Engineer: The target is an ABM domain-containing protein from Erysipelotrichales: MYIVLVKNKVNQSKKTEYMRDSQLFAEEMKEVAGCKDTYVLTSADYEDVIVNVEVWESKYVYEQYDGHVFLKYKEKLKSNFISNTIETYTL

The starting nanobody, numbered sequentially along its chain, is: QVQLQESGGGLVQPGGSLRLSCAASGSIPSPEIMGWYRQAPGKQRELVAAIARRGSTAYADSVKGRFTISRDNAKNTVYLQMNSLKPEDTAVYYCTAEEYYLLTDYWGQGTQVTVSS

This is the structural model for those sequences.
């Protein structure tokens, strides 16, 4: 399994809006072939950090994904966050 | 370092057409997403169109049916065919390339499109 973890630092005044859009994005990502599960996490330590987790069948399947869900949500998500980092893991 | 070079802008009459091109050069092998933003004087920069490496597209509502985005992955080049141009389409058009989902992208210098009678 291939895990993509995106840690987002969000604008505090936009956090509620970001959470809503991130949850819709994550729900639609579960419909993508080869995306096994998704989570939207709030940081226990930092009130302005939201983490998106995607669990993929494999790295290859992730790399073949056409990006259609991301394209749908990218402007809404980008307008409400400050910065992010991406980490990837294998099981 | 990645560089994006736009071309194809210019002056055109209402109802006319233009085709924008943008080539990515440097160390970027195949951007995940390429796209076009535009900014008119005194307005915020807005997304016009984006295309994923595998061909999925997104368009602003104001350009749907008139503009078509395409890409050639072998050349790292994105194109914007702009038909039925309106004065409201007048702006500087910026090419973008993104390596990662949700991350900040690379930007070109912009090309002016002016739609005027």
């Amino acid at each position: 399994m291939y895990i993509v973890l995106v840690k987002n630092k969000v604008n505090q005044s936009k956090k509620t809006e970001y959470m809503r859009d991130s949850q819709l994005f994550a729900e639609e990502m579960k419909e993508v072939a080869g995306c096994k599960d998704t989570y939207v996490l709030t940081s226990a330590d930092y009130e302005d950090v939201i983490v998106n987790v995607e669990v993929w069948e494999s790295k290859y399947v992730y790399e073949q994904y056409d990006g259609h869900v991301f394209l749908k949500y990218k402007e809404k998500l980008k307008s409400n966050f400050i910065s992010n980092t991406i980490e990837t893991y294998t099981l | 370092q990645v560089q994006l070079q736009e071309s194809g802008g210019g002056l055109v009459q209402p109802g006319g057409s233009l085709r924008l091109s943008c080539a990515a050069s440097g160390s970027i092998p195949s951007p995940e997403i390429m796209g076009w933003y535009r900014q008119a004087p005194g307005k915020q920069r807005e997304l016009v169109a984006a295309i994923a490496r595998r061909g999925s597209t997104a368009y602003a509502d104001s350009v749907k049916g008139r503009f078509t985005i395409s890409r050639d992955n072998a050349k790292n080049t994105v194109y914007l065919q702009m038909n039925s141009l309106k004065p409201e389409d007048t702006a500087v058009y910026y090419c973008t390339a993104e390596e990662y989902y949700l991350l900040t992208d690379y930007w070109g210098q912009g090309t002016q499109v002016t739609v005027s009678s």

Analyst: All structures and binding effects here are model predictions, with no experiment behind them.

Engineer: Is there any binding penalty from L102Y with D105W, in the nanobody's CDR3?

Analyst: None is predicted, and no bonus either. Tyr102 only grazes the target's Lys78 and Asn84, whereas leucine rested against its Phe70. Trp105 replaces a salt bridge to Lys78 with packing, and the binder's Leu103 loses touch with Asn84. The new packing may offset those losses. The starting sequence remains the template, the best design so far.

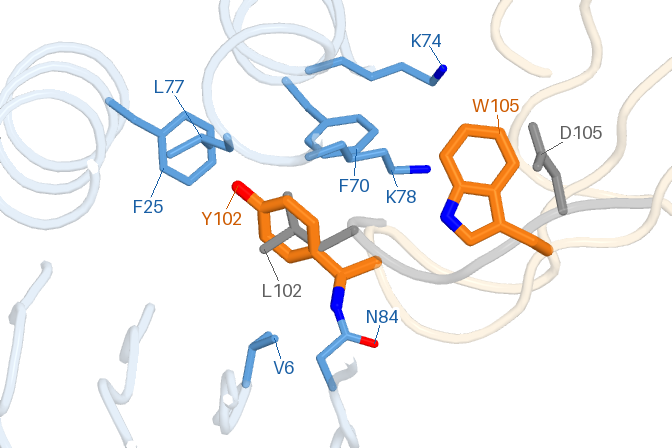
L102Y and D105W near the target's Phe70, Lys78 and Asn84, with old side chains gray, new ones orange and target residues blue. Only one of the repeated predictions is pictured each time, with dashes for its possible hydrogen bonds; only those that persist from model to model count as bonds in the text.

Engineer: Should L103V, also in CDR3, be considered a downgrade from the template?

Analyst: No, it is predicted to be a lateral move, so leucine stays. Leu103 lies against the target's strand residues Asn84 and Ile86, while the shorter valine meets Phe81 in a target loop. One hydrophobic contact seems to stand in for another.

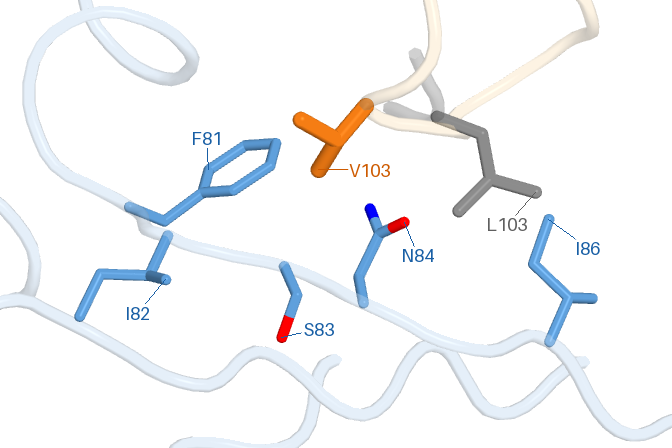
L103V with the target's Phe81, Asn84 and Ile86.

Engineer: Is R54L with S56D, in CDR2, favourable for binding?

Analyst: The pair is neutral in the model and is not kept. Leu54 still touches the target's Asp66 but loses arginine's hydrogen bond to Gln64. Asp56 gives up serine's hydrogen bond to Asp66 and puts a like charge beside it. Possibly in compensation, the binder's Arg53 bonds to the Gln64 backbone and its Ala58 reaches the target's Leu71.

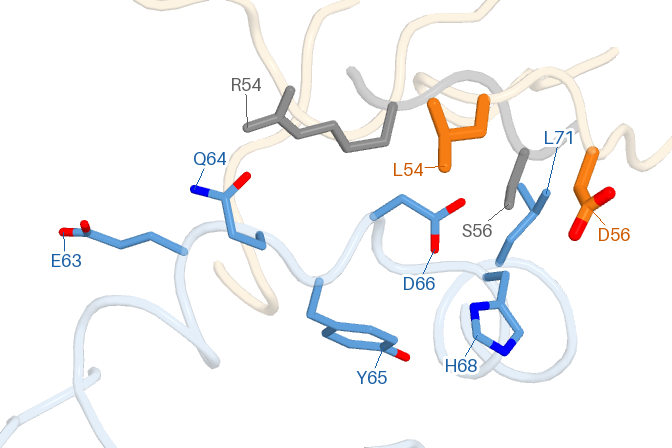
R54L and S56D beside the target's Gln64, Asp66 and His68.

Engineer: Does L102Y alone reduce affinity?

Analyst: No, predicted affinity seems steady. Tyr102 keeps leucine's contact with the target's Phe70, adds Val6 and Phe25, and bonds through its backbone to Asn84. The binder's Tyr101 also gains a bond to the backbone of the target's Gly67. Why these additions bring no benefit is unclear, and the template stands.

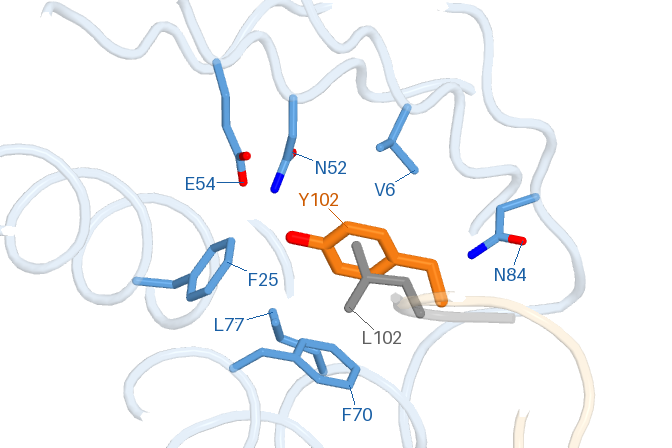
L102Y among the target's Val6, Phe25, Phe70 and Asn84.

Engineer: Does I33V, in CDR1, disrupt association with the target?

Analyst: No, modelled association is unaffected. Ile33 sits against Phe70, Leu71 and Lys74 on a target helix, and the smaller valine loses only Lys74. Elsewhere, the binder's Ala52 settles against Leu71 and its Leu103 leaves Asn84. Keeping the hydrophobic contacts appears sufficient, though Ile33 stays.

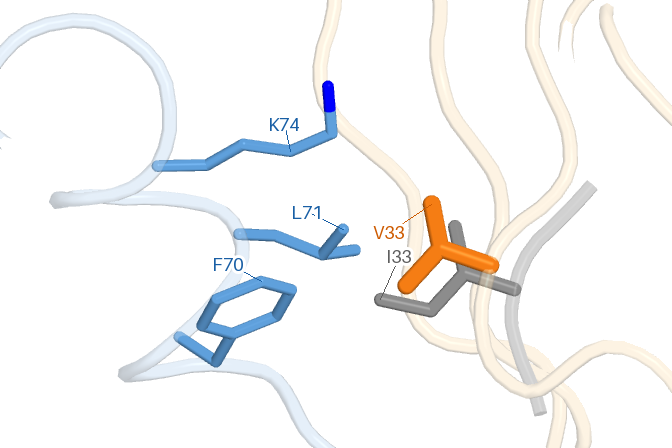
I33V facing the target's Phe70, Leu71 and Lys74.

Engineer: Is the I33N variant a stronger binder?

Analyst: No, it is predicted to be weaker and is dropped. The model cannot place it reliably, so there are no new contacts to read. Since isoleucine and valine both suit this spot, I infer that a polar amide is a poor partner for the target's Phe70 and Leu71.

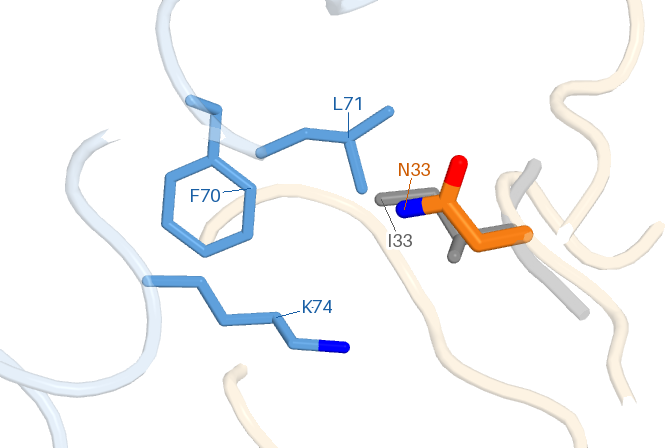
I33N with the target's Phe70, Leu71 and Lys74.

Engineer: Any binding penalty from S56E, in CDR2?

Analyst: Yes, a predicted penalty, so serine stays. Ser56 bonds to the target's Asp66 and touches His68, while the glutamate variant has no dependable bound arrangement. Repulsion from Asp66 is plausible, but aspartate is tolerated here alongside R54L, so glutamate's extra length or the different neighbour may also matter.

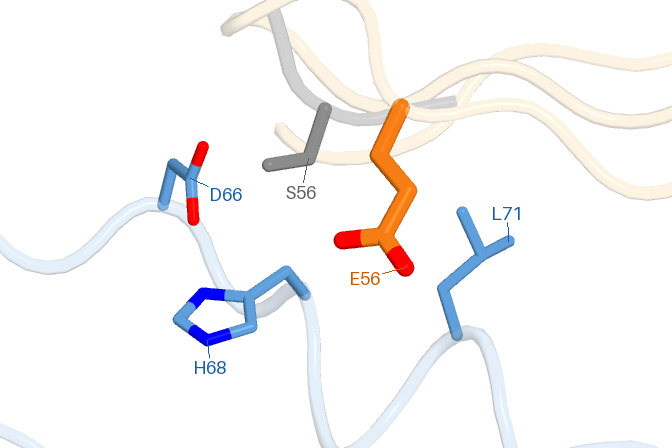
S56E near the target's Asp66 and His68.

Engineer: Is A52S, in the same loop, a downgrade from the template?

Analyst: No, it is a predicted upgrade and becomes the template. Ala52 only brushes the target's Asp66 and Leu71, whereas serine hydrogen-bonds to the Asp66 backbone. The hydroxyl probably anchors CDR2 with very little added bulk, outweighing the loss of packing between the binder's Leu103 and the target's Asn84.

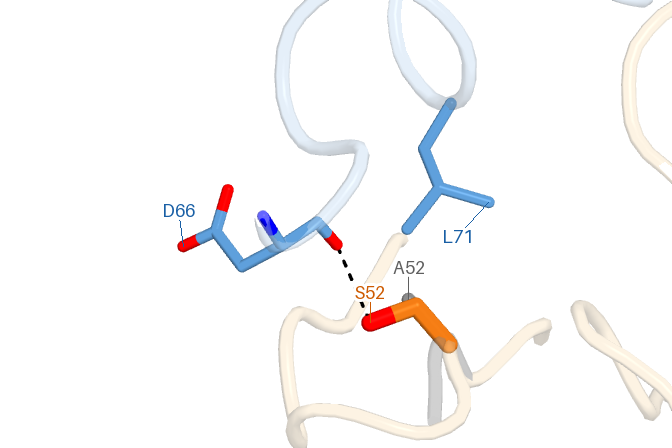
A52S beside the target's Asp66 and Leu71.

Engineer: Is R53T in CDR2, together with Y100L in CDR3, a favourable change?

Analyst: Yes, the model favours it, and both substitutions join the template. Neither arginine nor threonine at 53 has a lasting target contact. Tyr100 bonds to the backbone of the target's Asp66 and Gly67; leucine gives that up, keeps Phe70 and gains Tyr65. The binder's Tyr101 also picks up the target's Glu54. Leucine may fit better between those aromatic rings, but the credit belongs to the pair.

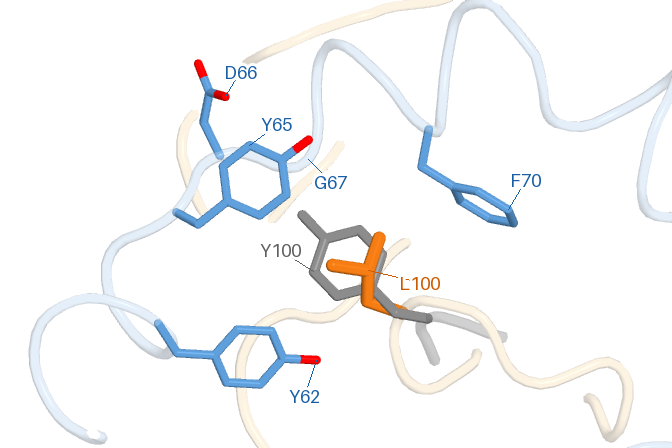
Y100L with the target's Tyr65, Asp66, Gly67 and Phe70.

Engineer: Does L103F reduce affinity?

Analyst: No, computed affinity holds steady, and leucine stays. In this template, the binder's Leu103 lies against the target's Lys78 and Phe81, with a backbone hydrogen bond to Asn84. Phenylalanine preserves all that and reaches Phe70 and Leu77. There seems to be room for a ring, but no reward for it.

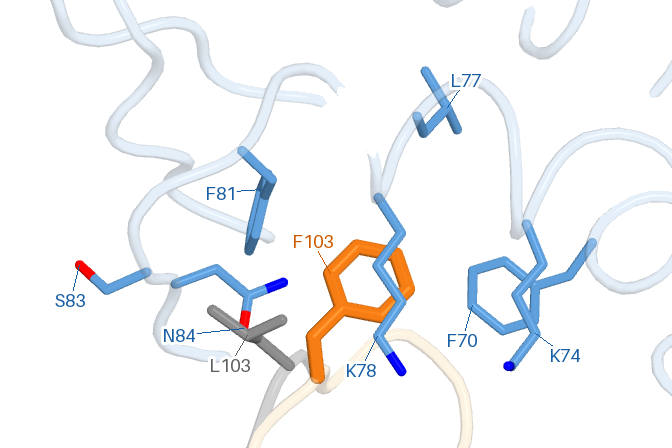
L103F among the target's Phe70, Leu77, Lys78 and Phe81.

Engineer: Does S30R in CDR1, combined with L100Y, disrupt association?

Analyst: Yes, association is predicted to suffer, so neither is kept. Position 30 makes no consistent target contact with either residue. The restored Tyr100 touches the target's Gly67 as well as leucine's partners, Tyr65 and Phe70, without recovering its earlier hydrogen bonds. That fits a preference for leucine, although Arg30 could contribute indirectly.

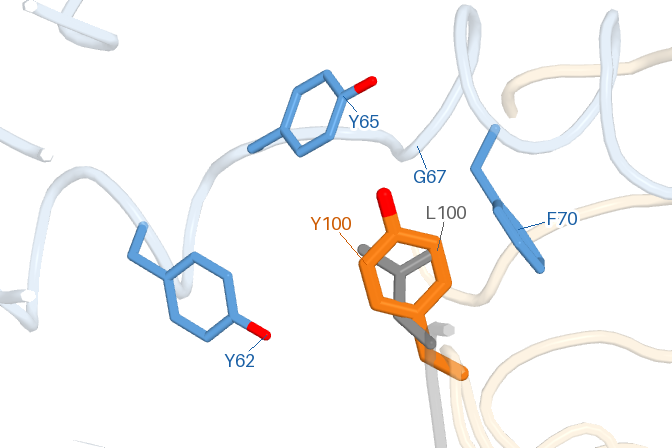
L100Y near the target's Tyr65, Gly67 and Phe70.

Engineer: Does A50L in CDR2, with Y101N in CDR3, make a stronger binder?

Analyst: No, a weaker one in the model, and the template stands. Tyr101 nestles among the target's Val4, Val6, Phe25, Tyr62 and Phe70 and hydrogen-bonds to its Glu54. Asparagine keeps only Val6 and the backbone bond to Asn84. Leu50 presses on the target's Leu71 and Lys74, beyond alanine's light touch on Leu71. The binder's Leu100 and Leu103 gain packing too, while its Ser56 loses the bond to Asp66. Emptying the tyrosine's pocket is the likeliest cost, though neither substitution is isolated.

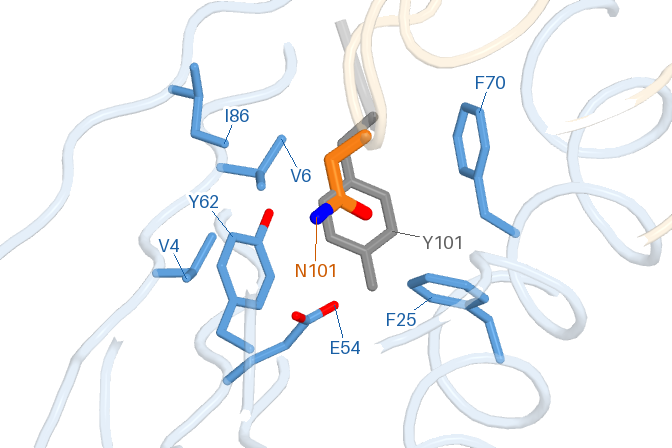
Y101N with the target's Val4, Val6, Phe25, Glu54, Tyr62 and Phe70.

Engineer: Any binding penalty from S56A?

Analyst: None; the prediction is a bonus, and Ala56 enters the template. Alanine keeps serine's packing against the target's Asp66 and His68 but cannot make its hydrogen bond to Asp66. Perhaps that bond does not repay the cost of stripping water from the hydroxyl, leaving a small nonpolar group as the better fit.

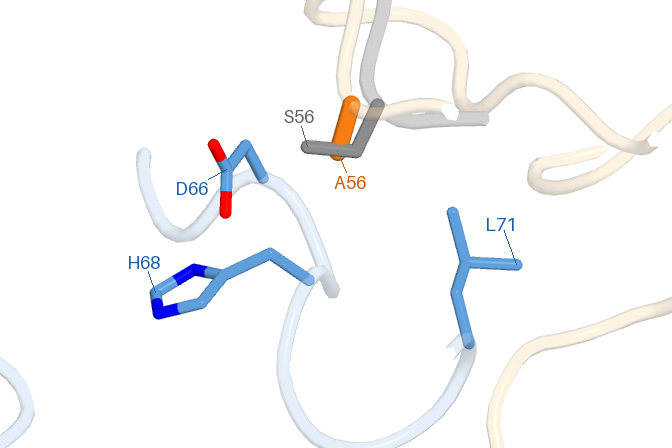
S56A beside the target's Asp66 and His68.

Engineer: Should R54H with L103Y count as a downgrade from the template?

Analyst: Yes, a predicted downgrade, and both are dropped. His54 retains arginine's bond to the target's Glu63 backbone and its packing on Gln64 and Asp66. Tyr103 keeps leucine's contacts, adds Phe70 and Lys74, and bonds to the Lys74 backbone. The binder's Pro31 and Tyr101 gain the target's Tyr62, while its Ala58 loses Leu71. These contacts do not explain the decline, although losing positive charge near acidic residues might.

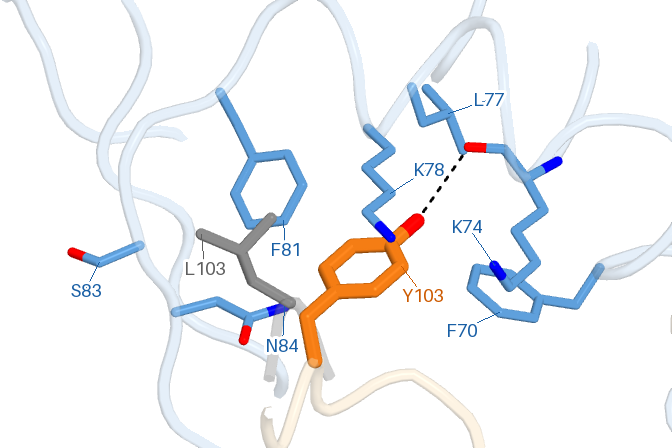
L103Y with the target's Phe70, Lys74, Lys78 and Phe81.

Engineer: Is E98R, in CDR3, favourable for binding?

Analyst: No, it is predicted to be strongly unfavourable and is discarded. Glu98 forms salt bridges with Lys74 and Lys78 on a target helix. With arginine, the model finds no trustworthy complex. A long, positive side chain facing those lysines would presumably be repelled.

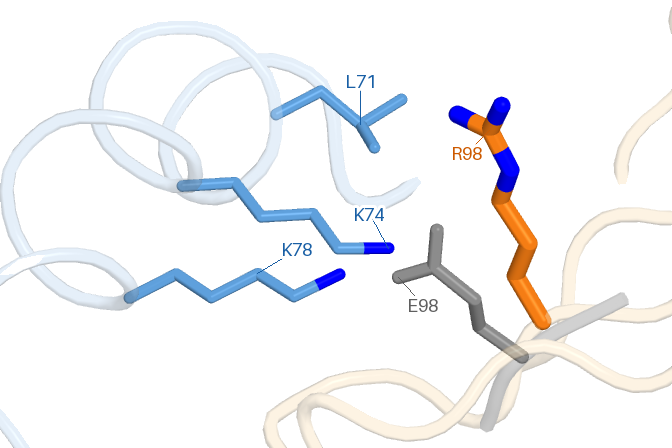
E98R facing the target's Lys74 and Lys78.

Engineer: Does T104S, further along CDR3, reduce affinity?

Analyst: No, expected affinity is about the same. Neither residue stays in contact with the target, so removing a methyl group probably changes little. The template keeps Thr104.

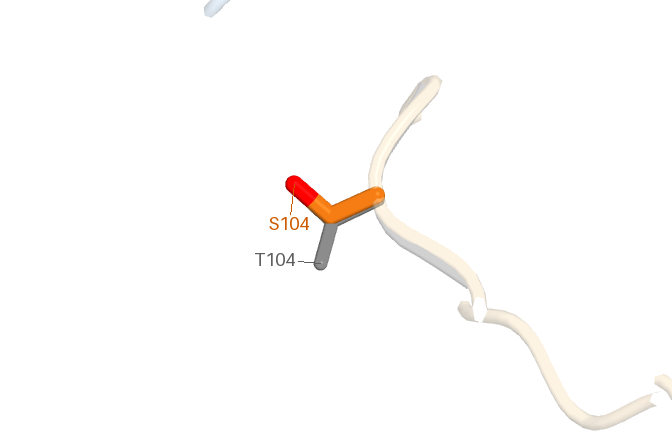
T104S, with no target residue close enough to be drawn.

Engineer: Does S52N disrupt association?

Analyst: Yes, severely in the model, so Ser52 stays. Asparagine still bonds to the backbone of the target's Asp66, and the only listed contact lost is the packing of the binder's Arg54 against Gln64. That hardly accounts for so large a drop. As alanine and serine both fare better, I suspect the site is too tight for an amide.

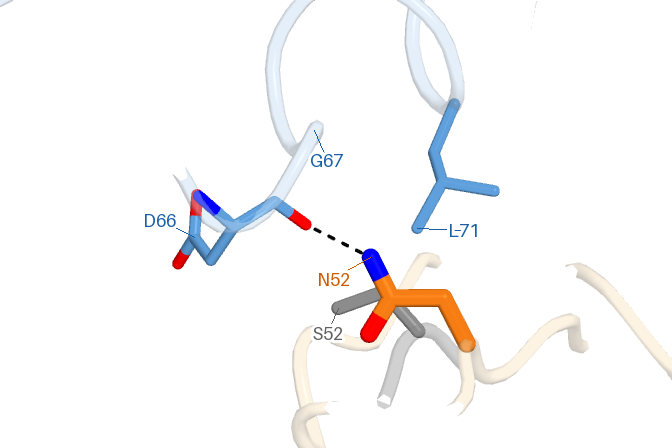
S52N near the target's Asp66, Gly67 and Leu71.

Engineer: Is the variant with A50S and T57V, both in CDR2, a stronger binder?

Analyst: No, it is predicted to bind about as well and is not adopted. Before and after, position 50 just skims the target's Leu71 and Lys74, and position 57 skims Leu71. Such marginal contacts seem indifferent to these small changes in polarity.

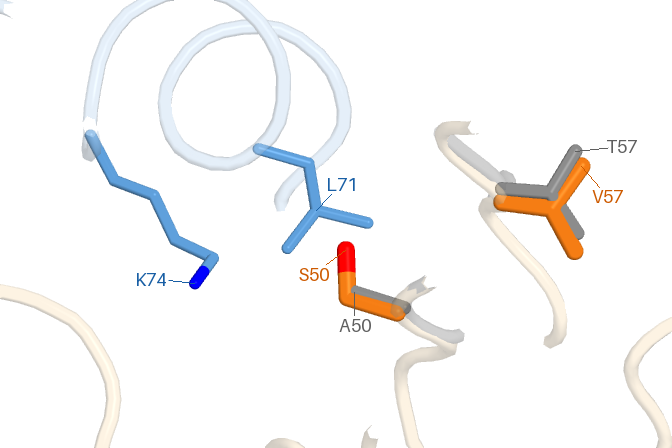
A50S and T57V near the target's Leu71 and Lys74.

Engineer: Any binding penalty from E98S?

Analyst: None; it brings a predicted bonus and becomes the template. Serine trades the salt bridges to the target's Lys74 and Lys78 for a hydrogen bond to Lys74. The binder's framework residue Tyr37 loses its own bond to Lys74, but its Tyr101 gains the target's Tyr62, Tyr65 and Ile86. A smaller residue may let CDR3 seat more fully, while avoiding the repulsion suspected with arginine.

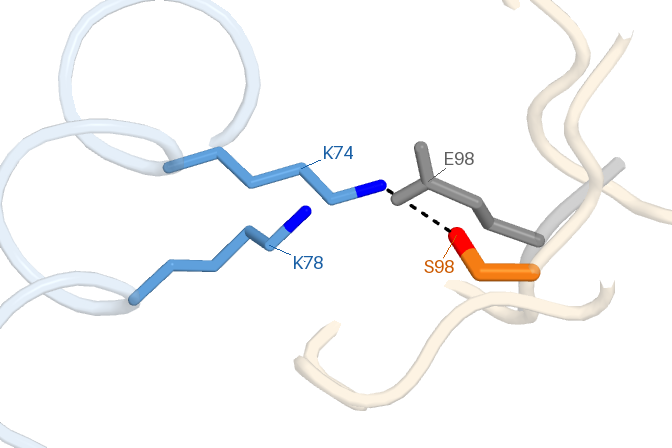
E98S beside the target's Lys74 and Lys78.

Engineer: Which design is best overall?

Analyst: The one carrying A52S, R53T, S56A, E98S and Y100L. It is predicted to bind far better than the start, with a confidently modelled interface. Its sequence is: QVQLQESGGGLVQPGGSLRLSCAASGSIPSPEIMGWYRQAPGKQRELVAAISTRGATAYADSVKGRFTISRDNAKNTVYLQMNSLKPEDTAVYYCTASELYLLTDYWGQGTQVTVSS

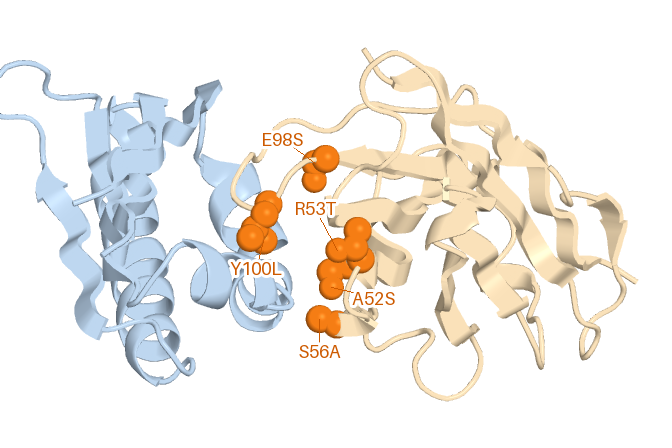
The whole final complex, with the target pale blue, the binder pale orange and side chains that differ from the start as orange spheres.

Engineer: What does this target want from a binder?

Analyst: The predictions favour a largely hydrophobic CDR3. The binder's Tyr101 fills the pocket around the target's Val4, Val6, Phe25 and Phe70, with its hydroxyl bonded to Glu54. Leu100 meets the target's Tyr62, Tyr65 and Phe70, Leu102 lies along the strand from Asn84 to Ile86, and Leu103 covers Leu77 and Phe81. Both Tyr101 and Leu103 bond through their backbones to Asn84. Larger rings at 102 or 103 bring no predicted gain.

Along the target's helix, the model prefers isoleucine or valine at binder position 33, against Phe70 and Leu71, while framework residues Tyr37 and Leu47 meet Glu75. Facing the target's lysines, a small polar Ser98 does best, with the binder's Asp105 supplying the salt bridges. Around the target's Asp66, the predictions favour small residues, Ser52 to bond to the backbone and Ala56 to pack, with the binder's Arg54 reaching Glu63 and Gln64.

They argue most strongly against arginine at 98 and asparagine at 52, and also against asparagine at 33, glutamate at 56 and, less certainly, giving up the ring at 101.